We start with a nanobody sitting against a death-on-curing family toxin, from a type II toxin-antitoxin system of an unclassified Paenibacillus. Nobody has measured binding here; every structure and outcome is a computed prediction.

Here is the target: MYIQVTLEQIIMFHDFTLEQDGGLSGIKDYGHLEAIWDKPFHHYFGEELYPGLAYKAAIYLESIAQAHAFNDANKRTAVLVMLAFLSMNGRPLRCSEKELFDITIALVTRQIDIGIATNWIALNI

And here is the starting nanobody: QVQLQESGGGLVQAGDSLRLSCAASGRTSKRLFNGWFRQAPGKEREFVAGISNFKGRKHYADFVKGRFTISRDNVKNTVYLQMNSLKPEDTAVYYCAALVMYRDGGIFSIEIYWGQGTQVTVSS

Modelled complex:
Amino acid sequence: MYIQVTLEQIIMFHDFTLEQDGGLSGIKDYGHLEAIWDKPFHHYFGEELYPGLAYKAAIYLESIAQAHAFNDANKRTAVLVMLAFLSMNGRPLRCSEKELFDITIALVTRQIDIGIATNWIALNI
Amino acid sequence: QVQLQESGGGLVQAGDSLRLSCAASGRTSKRLFNGWFRQAPGKEREFVAGISNFKGRKHYADFVKGRFTISRDNVKNTVYLQMNSLKPEDTAVYYCAALVMYRDGGIFSIEIYWGQGTQVTVSS
Repeated sequence: MYIQVTLEQIIMFHDFTLEQDGGLSGIKDYGHLEAIWDKPFHHYFGEELYPGLAYKAAIYLESIAQAHAFNDANKRTAVLVMLAFLSMNGRPLRCSEKELFDITIALVTRQIDIGIATNWIALNI
Repeated sequence: QVQLQESGGGLVQAGDSLRLSCAASGRTSKRLFNGWFRQAPGKEREFVAGISNFKGRKHYADFVKGRFTISRDNVKNTVYLQMNSLKPEDTAVYYCAALVMYRDGGIFSIEIYWGQGTQVTVSS
């Protein structure tokens, strides 16, 4: 049983990133955010689509970064949500900031797939 | 380390109010967020309310529906949750939380700290 990150928490983490690093506020596409906020916990015919803590963390990173639901800071929000999710579940990610940036860019530009991102997260928690 | 101490829980009747307090101590200067979560029997811990450290922006779970208000006192380093119009469904252990960012020696992390929890029980 894992603690989920809610829609309101994703919005809150977006506000955090803007407070820390600046950028344009606001939600560009609320409907898209509503469609993907709970993706890591989706089921298909009674089975989890994304079993495991690291897998769910990678899905948070990918889905929020690629949703473009905010006017700015979509990748930063995705990273913060993923990190908070892992920490709330007792397995905080600790890594170099450069490595985290590189993995994030590689995932959202499809240079690596979700399986590679999941394995990297698993090795660093 | 950040230490969080909750108080103000108790047994009340539906429609009553309670005010929870969360006193923070230790290394609190890099705190990004303070908030409240709750955990009912057989359920996952869930977000209730949060307040950002810098601008004080407030966020609430949908089930709050205007009944709860988060606030803080920066002098006392304390965060409050005013809970009005309590319902039996609000029965849970309420946890104070603090989210802290660490950037040290090239290592980056975001870590959450939890209080011990305070029981809120709402009878019908």

Numbering runs sequentially along each chain, not by an antibody scheme. The binder's CDR1 and CDR2 face the target helix carrying Met12, Asp15 and Glu19. CDR3 lies across the target's Leu80, Leu83 and Ser87 and follows the loop around Cys95, with framework residues adding contacts alongside. This design is the current lead until a variant beats it.

We begin with the binder's Ile107 to Val and Phe108 to Leu. If I had to sum up the prediction in a word, it'd be neutral. Val107 settles more closely against the target's Arg94 and Cys95. Leu108 keeps the ring's contacts with Leu83, Glu97 and Leu100 and the backbone hydrogen bond to Cys95, so an aliphatic side chain seems adequate here. We keep neither change.

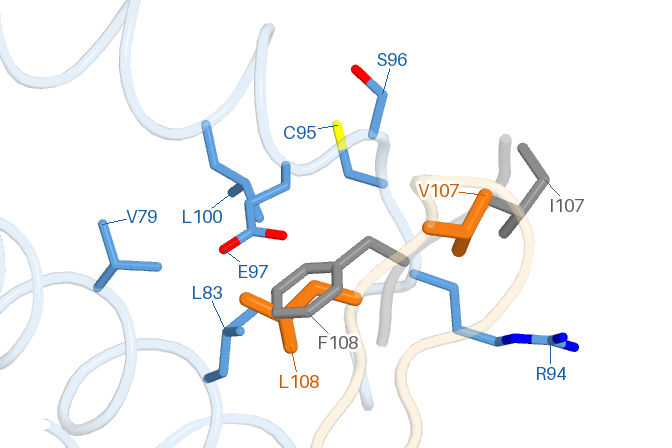
Ile107 to Val and Phe108 to Leu near the target's Leu83, Cys95 and Leu100, with old side chains gray, new ones orange and target residues blue. Each close-up shows one of several predicted models, with close polar atoms joined by dashes; the text follows the consensus of the predictions, so the two can differ.

Given Lys55 to Tyr in CDR2, the model would expect essentially unaltered binding. Tyrosine rests on the target's Glu19 as lysine does. It and the binder's Phe54 add backbone hydrogen bonds to that glutamate, without displacing the current lead.

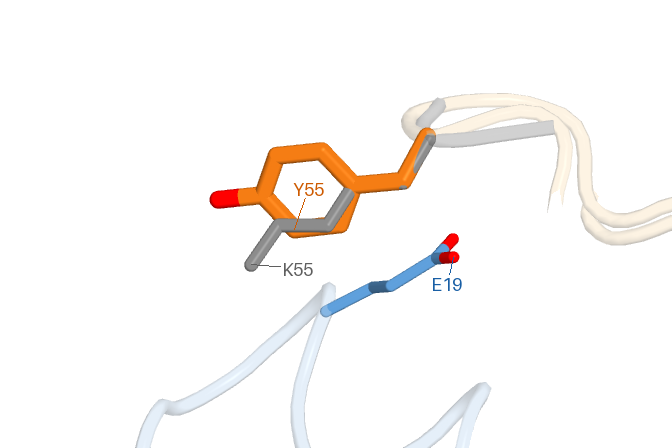
Lys55 to Tyr beside the target's Glu19.

Now take Ser109 to Lys with Ile112 to Leu, in CDR3. The way I read the prediction, this is a large loss for binding. In the current lead, Ser109 only grazes the target's Leu93 and Arg94, while Ile112 lies against Ser87 and Met88. The variant cannot be placed reliably, so I have no new contacts to explain the loss.

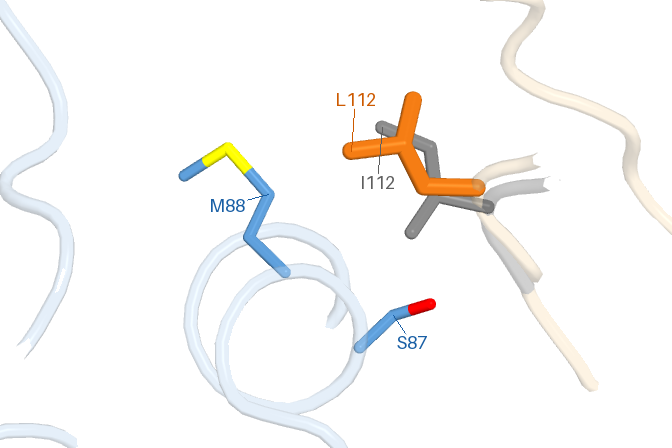
Ile112 to Leu, with the target's Ser87 and Met88.

As far as binding the target goes, Ser109 to Gly with Glu111 to Asp is predicted to be neutral. Glycine, like serine, hardly reaches the target. The shorter aspartate gives up contact with the target's Pro92 but keeps the salt bridge to Arg94, so that extra reach appears dispensable.

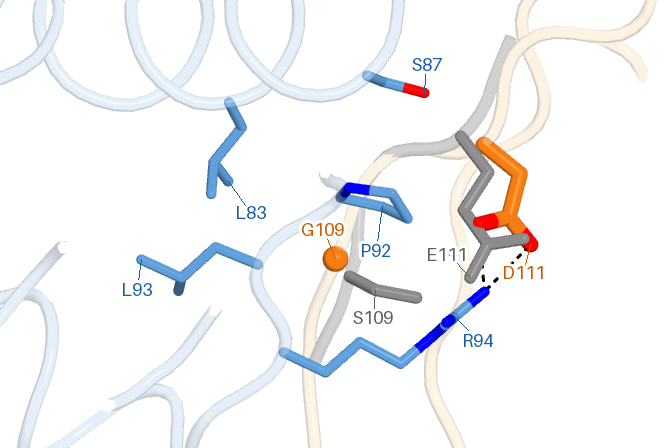
Ser109 to Gly and Glu111 to Asp near the target's Pro92, Leu93 and Arg94.

Under Ser109 to Thr with Ile112 to Leu, predicted affinity goes down sharply. Thr109 gains a hydrogen bond to the backbone of the target's Leu93. Leu112 still touches Ser87 and Met88, but its backbone hydrogen bond to Ser87 is gone. The binder's Glu111 also loses its salt bridge, and Trp114 leaves the target's Met88. Both variants carrying Leu112 fare badly, so I suspect isoleucine's branching matters, though position 109 changes each time too.

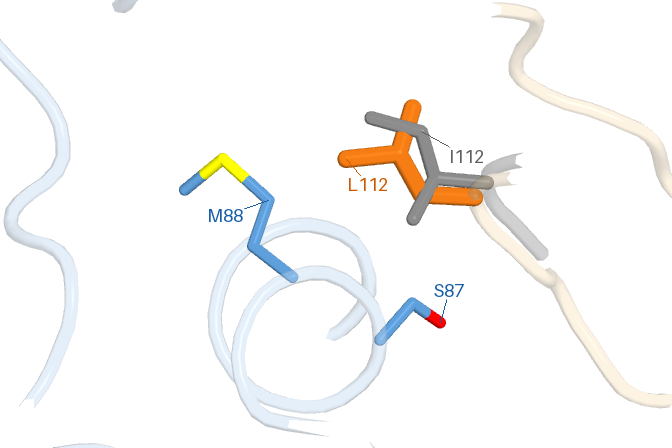
Ile112 to Leu beside the target's Ser87 and Met88.

Next is Arg57 to Gln with Glu111 to Ile. In a word, the prediction is neutral. The salt bridges to the target's Asp15 and Arg94 both disappear, while Gln57 still touches Asp15 and Ile111 still touches Pro92. Perhaps those charge pairs barely repay the cost of shedding water.

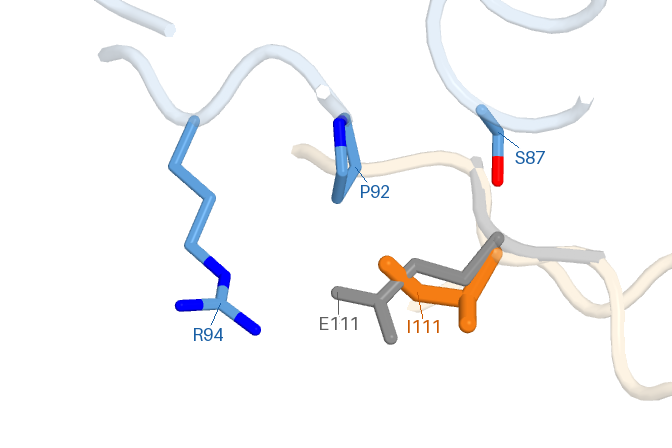
Glu111 to Ile near the target's Ser87, Pro92 and Arg94.

Given Ser52 to Arg in CDR2, the model would expect greatly diminished binding. Serine makes a hydrogen bond to the target's Glu19. Arginine replaces it with a salt bridge and reaches Met12, while the binder's Lys55 comes off Glu19. Those contacts don't explain so large a drop, though crowding is a possibility.

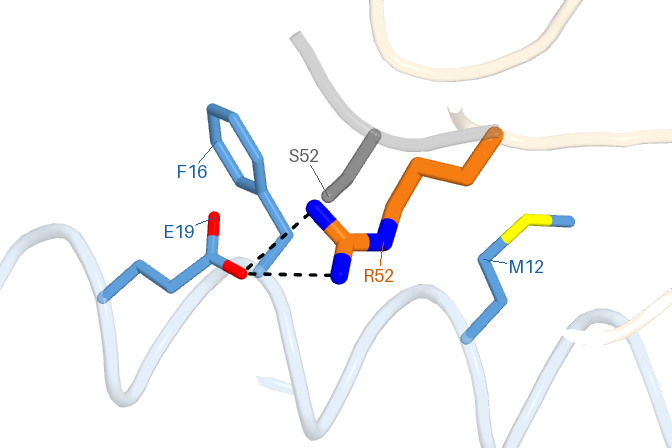
Ser52 to Arg with the target's Met12, Phe16 and Glu19.

Still on the starting design, consider Leu99 to Phe in CDR3. The way I see it, this is a predicted gain for binding. Leucine touches the target's Phe13; phenylalanine keeps that contact and extends to Ala84 and Met88. The binder's Phe108 and Ile110 also pick up the target's Leu80 and Ala84, respectively. The ring probably fills the hydrophobic space between helices more completely. This variant becomes the current lead.

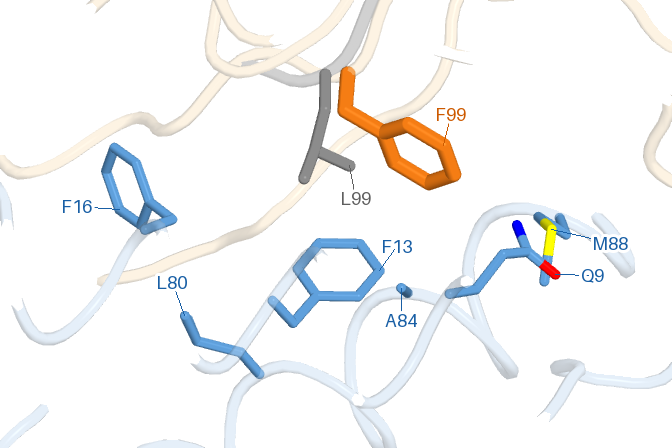
Leu99 to Phe among the target's Phe13, Ala84 and Met88.

As far as modelled binding goes, Arg57 to Trp with Phe108 to Pro is severely detrimental. Trp57 stays on the target's Asp15 without a salt bridge. Pro108 retains only Leu83, losing Leu80, Glu97, Leu100 and the backbone bond to Cys95, and the binder shifts. Proline has neither an amide hydrogen nor phenylalanine's reach, which makes it a plausible culprit, but the bulky tryptophan may contribute.

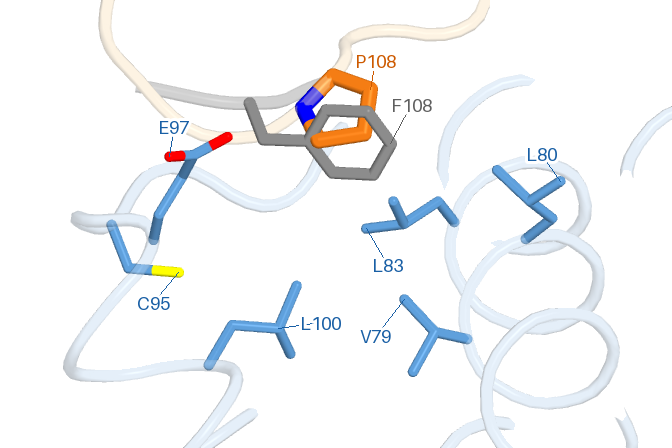
Phe108 to Pro near the target's Leu83, Cys95 and Leu100.

Under Phe108 to Tyr with Ile110 to Leu, computed affinity goes up. Tyr108 keeps the backbone bond to the target's Cys95 and trades Leu80 for Val79. Leu110 gives up a backbone hydrogen bond to Ser87, but holds Leu80, Leu83 and Ala84 and now reaches Phe13. The binder's Arg103 also gains a salt bridge to the target's Asp21. Fuller hydrophobic coverage may be the reason, and both changes join Phe99 in the current lead.

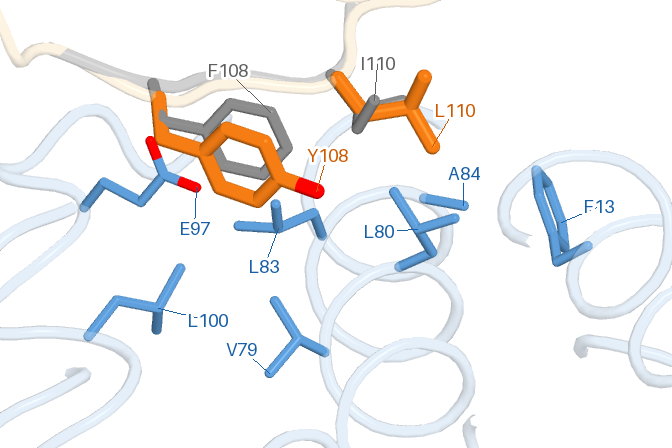
Phe108 to Tyr and Ile110 to Leu among the target's Phe13, Val79, Leu80 and Leu83.

If I had to sum up the prediction for Phe99 to Trp with Tyr108 to Asn, I'd say worse. Trp99 exchanges the target's Ala84 for Met12. Asn108 keeps the backbone bond to Cys95 but abandons Val79, Leu83 and Leu100. A small polar side chain probably covers that greasy patch poorly, though I can't separate this from the larger ring at 99.

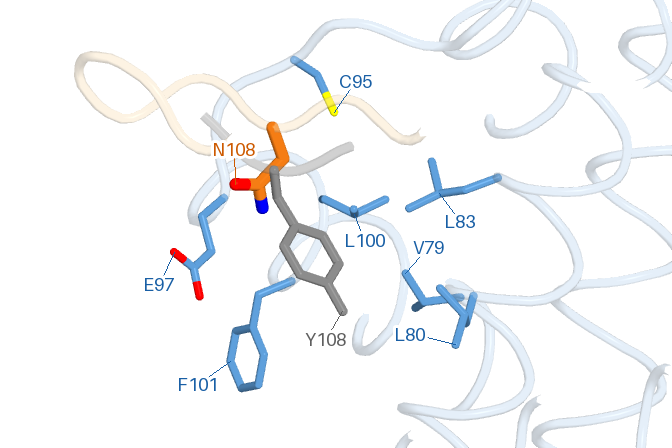
Tyr108 to Asn near the target's Val79, Leu83, Cys95 and Leu100.

Given Arg103 to Asn with Leu110 to Asn, we would expect much weaker binding. Arg103's salt bridges to the target's Asp21 and Glu97 give way to a hydrogen bond with Glu97. Asn110 stays on Leu83 and bonds to its backbone, but loses Phe13, Leu80 and Ala84. Charge pairing and hydrophobic contact go together, and either loss could matter.

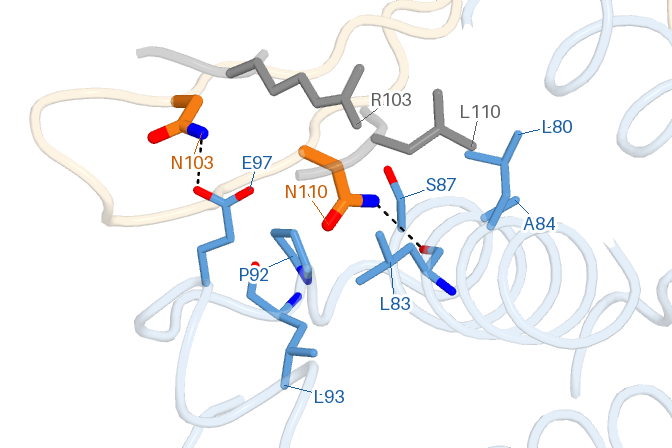
Arg103 to Asn and Leu110 to Asn with the target's Leu80, Leu83, Ala84 and Glu97.

The way I see it, Gly50 to Arg with Ser109 to Leu is a heavy loss for predicted binding. In the current lead, Gly50 of CDR2 just brushes the target's Met12, and Ser109 rests on Arg94. The model finds no convincing placement for the variant. There may be no room for arginine where glycine sits, but that is a guess.

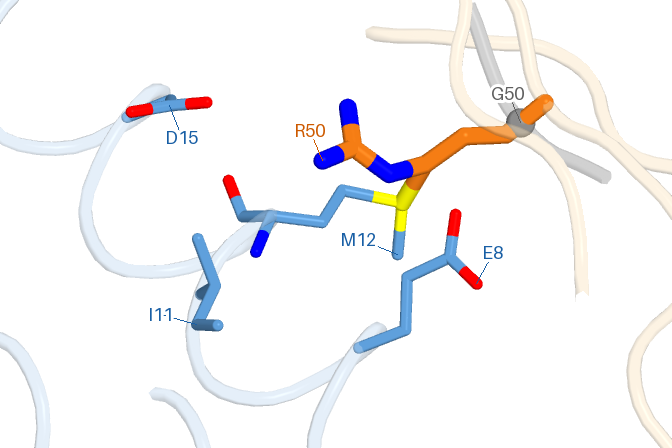
Gly50 to Arg with the target's Glu8, Ile11, Met12 and Asp15.

As far as binding the target goes, Phe33 to Ile with Phe54 to Lys is predicted to be beneficial. In CDR1, Ile33 keeps the target's Met12 and Phe16 and adds Phe13. In CDR2, a ring lying on Glu19 becomes a lysine hydrogen-bonded to that residue's backbone, plausibly a better match for an acidic neighbourhood. Either change could be responsible, and both enter the current lead.

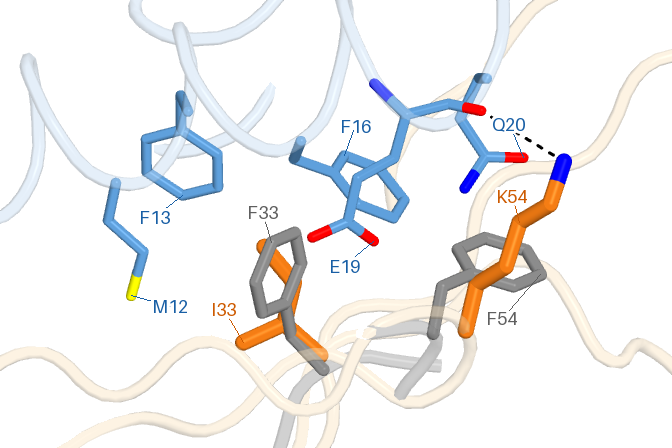
Phe33 to Ile and Phe54 to Lys along the target's Met12, Phe13, Phe16 and Glu19.

Under Gly106 to Ser in CDR3, predicted affinity holds steady. Glycine's backbone hydrogen bond to the target's Glu97 disappears, and serine only skims Cys95 and Ser96. That bond appears to be optional, and the current lead stands.

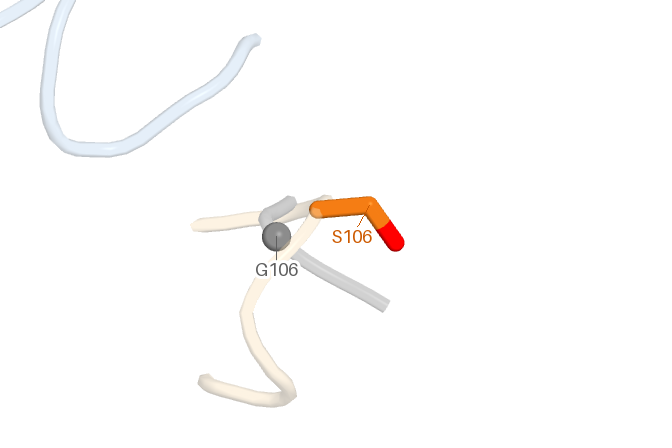
Gly106 to Ser, with no target residue close enough to draw.

Now take Arg57 to Lys with Tyr108 to Phe. My word for this prediction is neutral. Lysine preserves the salt bridge to the target's Asp15. Phe108 swaps Val79 for Leu80 and keeps its other partners. So the tyrosine hydroxyl seems unnecessary, which hints, without proving it, that Leu110 matters more in the earlier pairing with Tyr108.

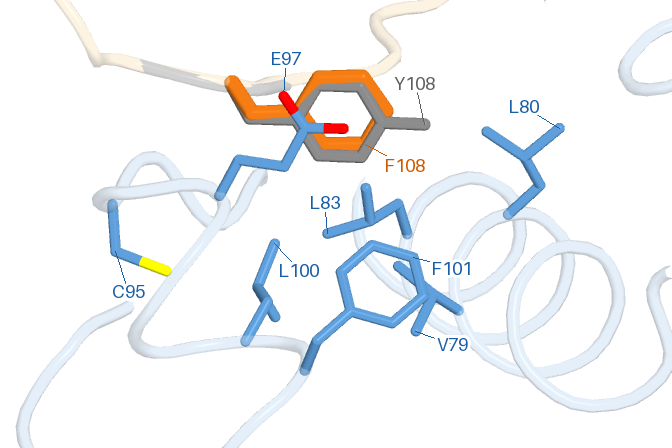
Tyr108 to Phe among the target's Val79, Leu80, Leu83 and Leu100.

The best design overall carries Phe33 to Ile, Phe54 to Lys, Leu99 to Phe, Phe108 to Tyr and Ile110 to Leu. It is predicted to bind far better than the start, with a confidently modelled interface.

Here is its sequence: QVQLQESGGGLVQAGDSLRLSCAASGRTSKRLINGWFRQAPGKEREFVAGISNKKGRKHYADFVKGRFTISRDNVKNTVYLQMNSLKPEDTAVYYCAAFVMYRDGGIYSLEIYWGQGTQVTVSS

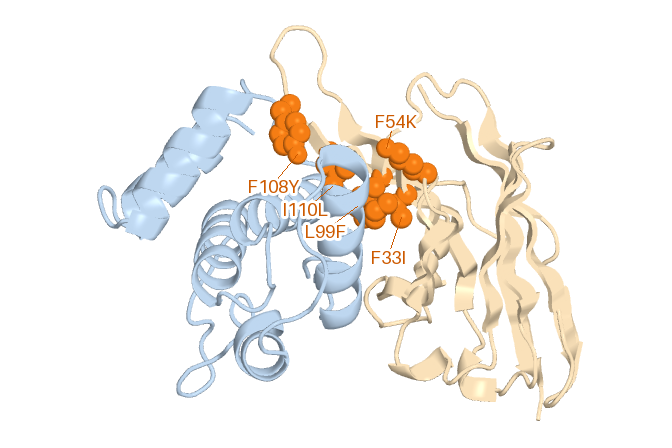
The whole final complex, with the target pale blue, the binder pale orange and side chains that differ from the start as orange spheres.

So what does this target want? The predictions favor hydrophobic coverage of its Phe13 and the neighbouring Leu80, Leu83, Ala84 and Met88. On the binder, that means phenylalanine at 99, the one gain traced to a single change, supported by aliphatic side chains such as Ile33 and Leu110. Position 108 suits tyrosine, phenylalanine or apparently leucine, with its backbone paired to the target's Cys95. The predictions also favor keeping the binder's Ile112 and Arg103, small residues at 50 and 52, and perhaps lysine at 54. There is more freedom at 55, 57, 106 and 111, where hydrogen bonds or salt bridges come and go with little effect.

What they disfavor most clearly is arginine at 52. On the less direct evidence of paired changes, they also argue against proline at 108, asparagine at 108 or 110, tryptophan at 99, leucine at 112, arginine at 50 and side chains larger than serine at 109.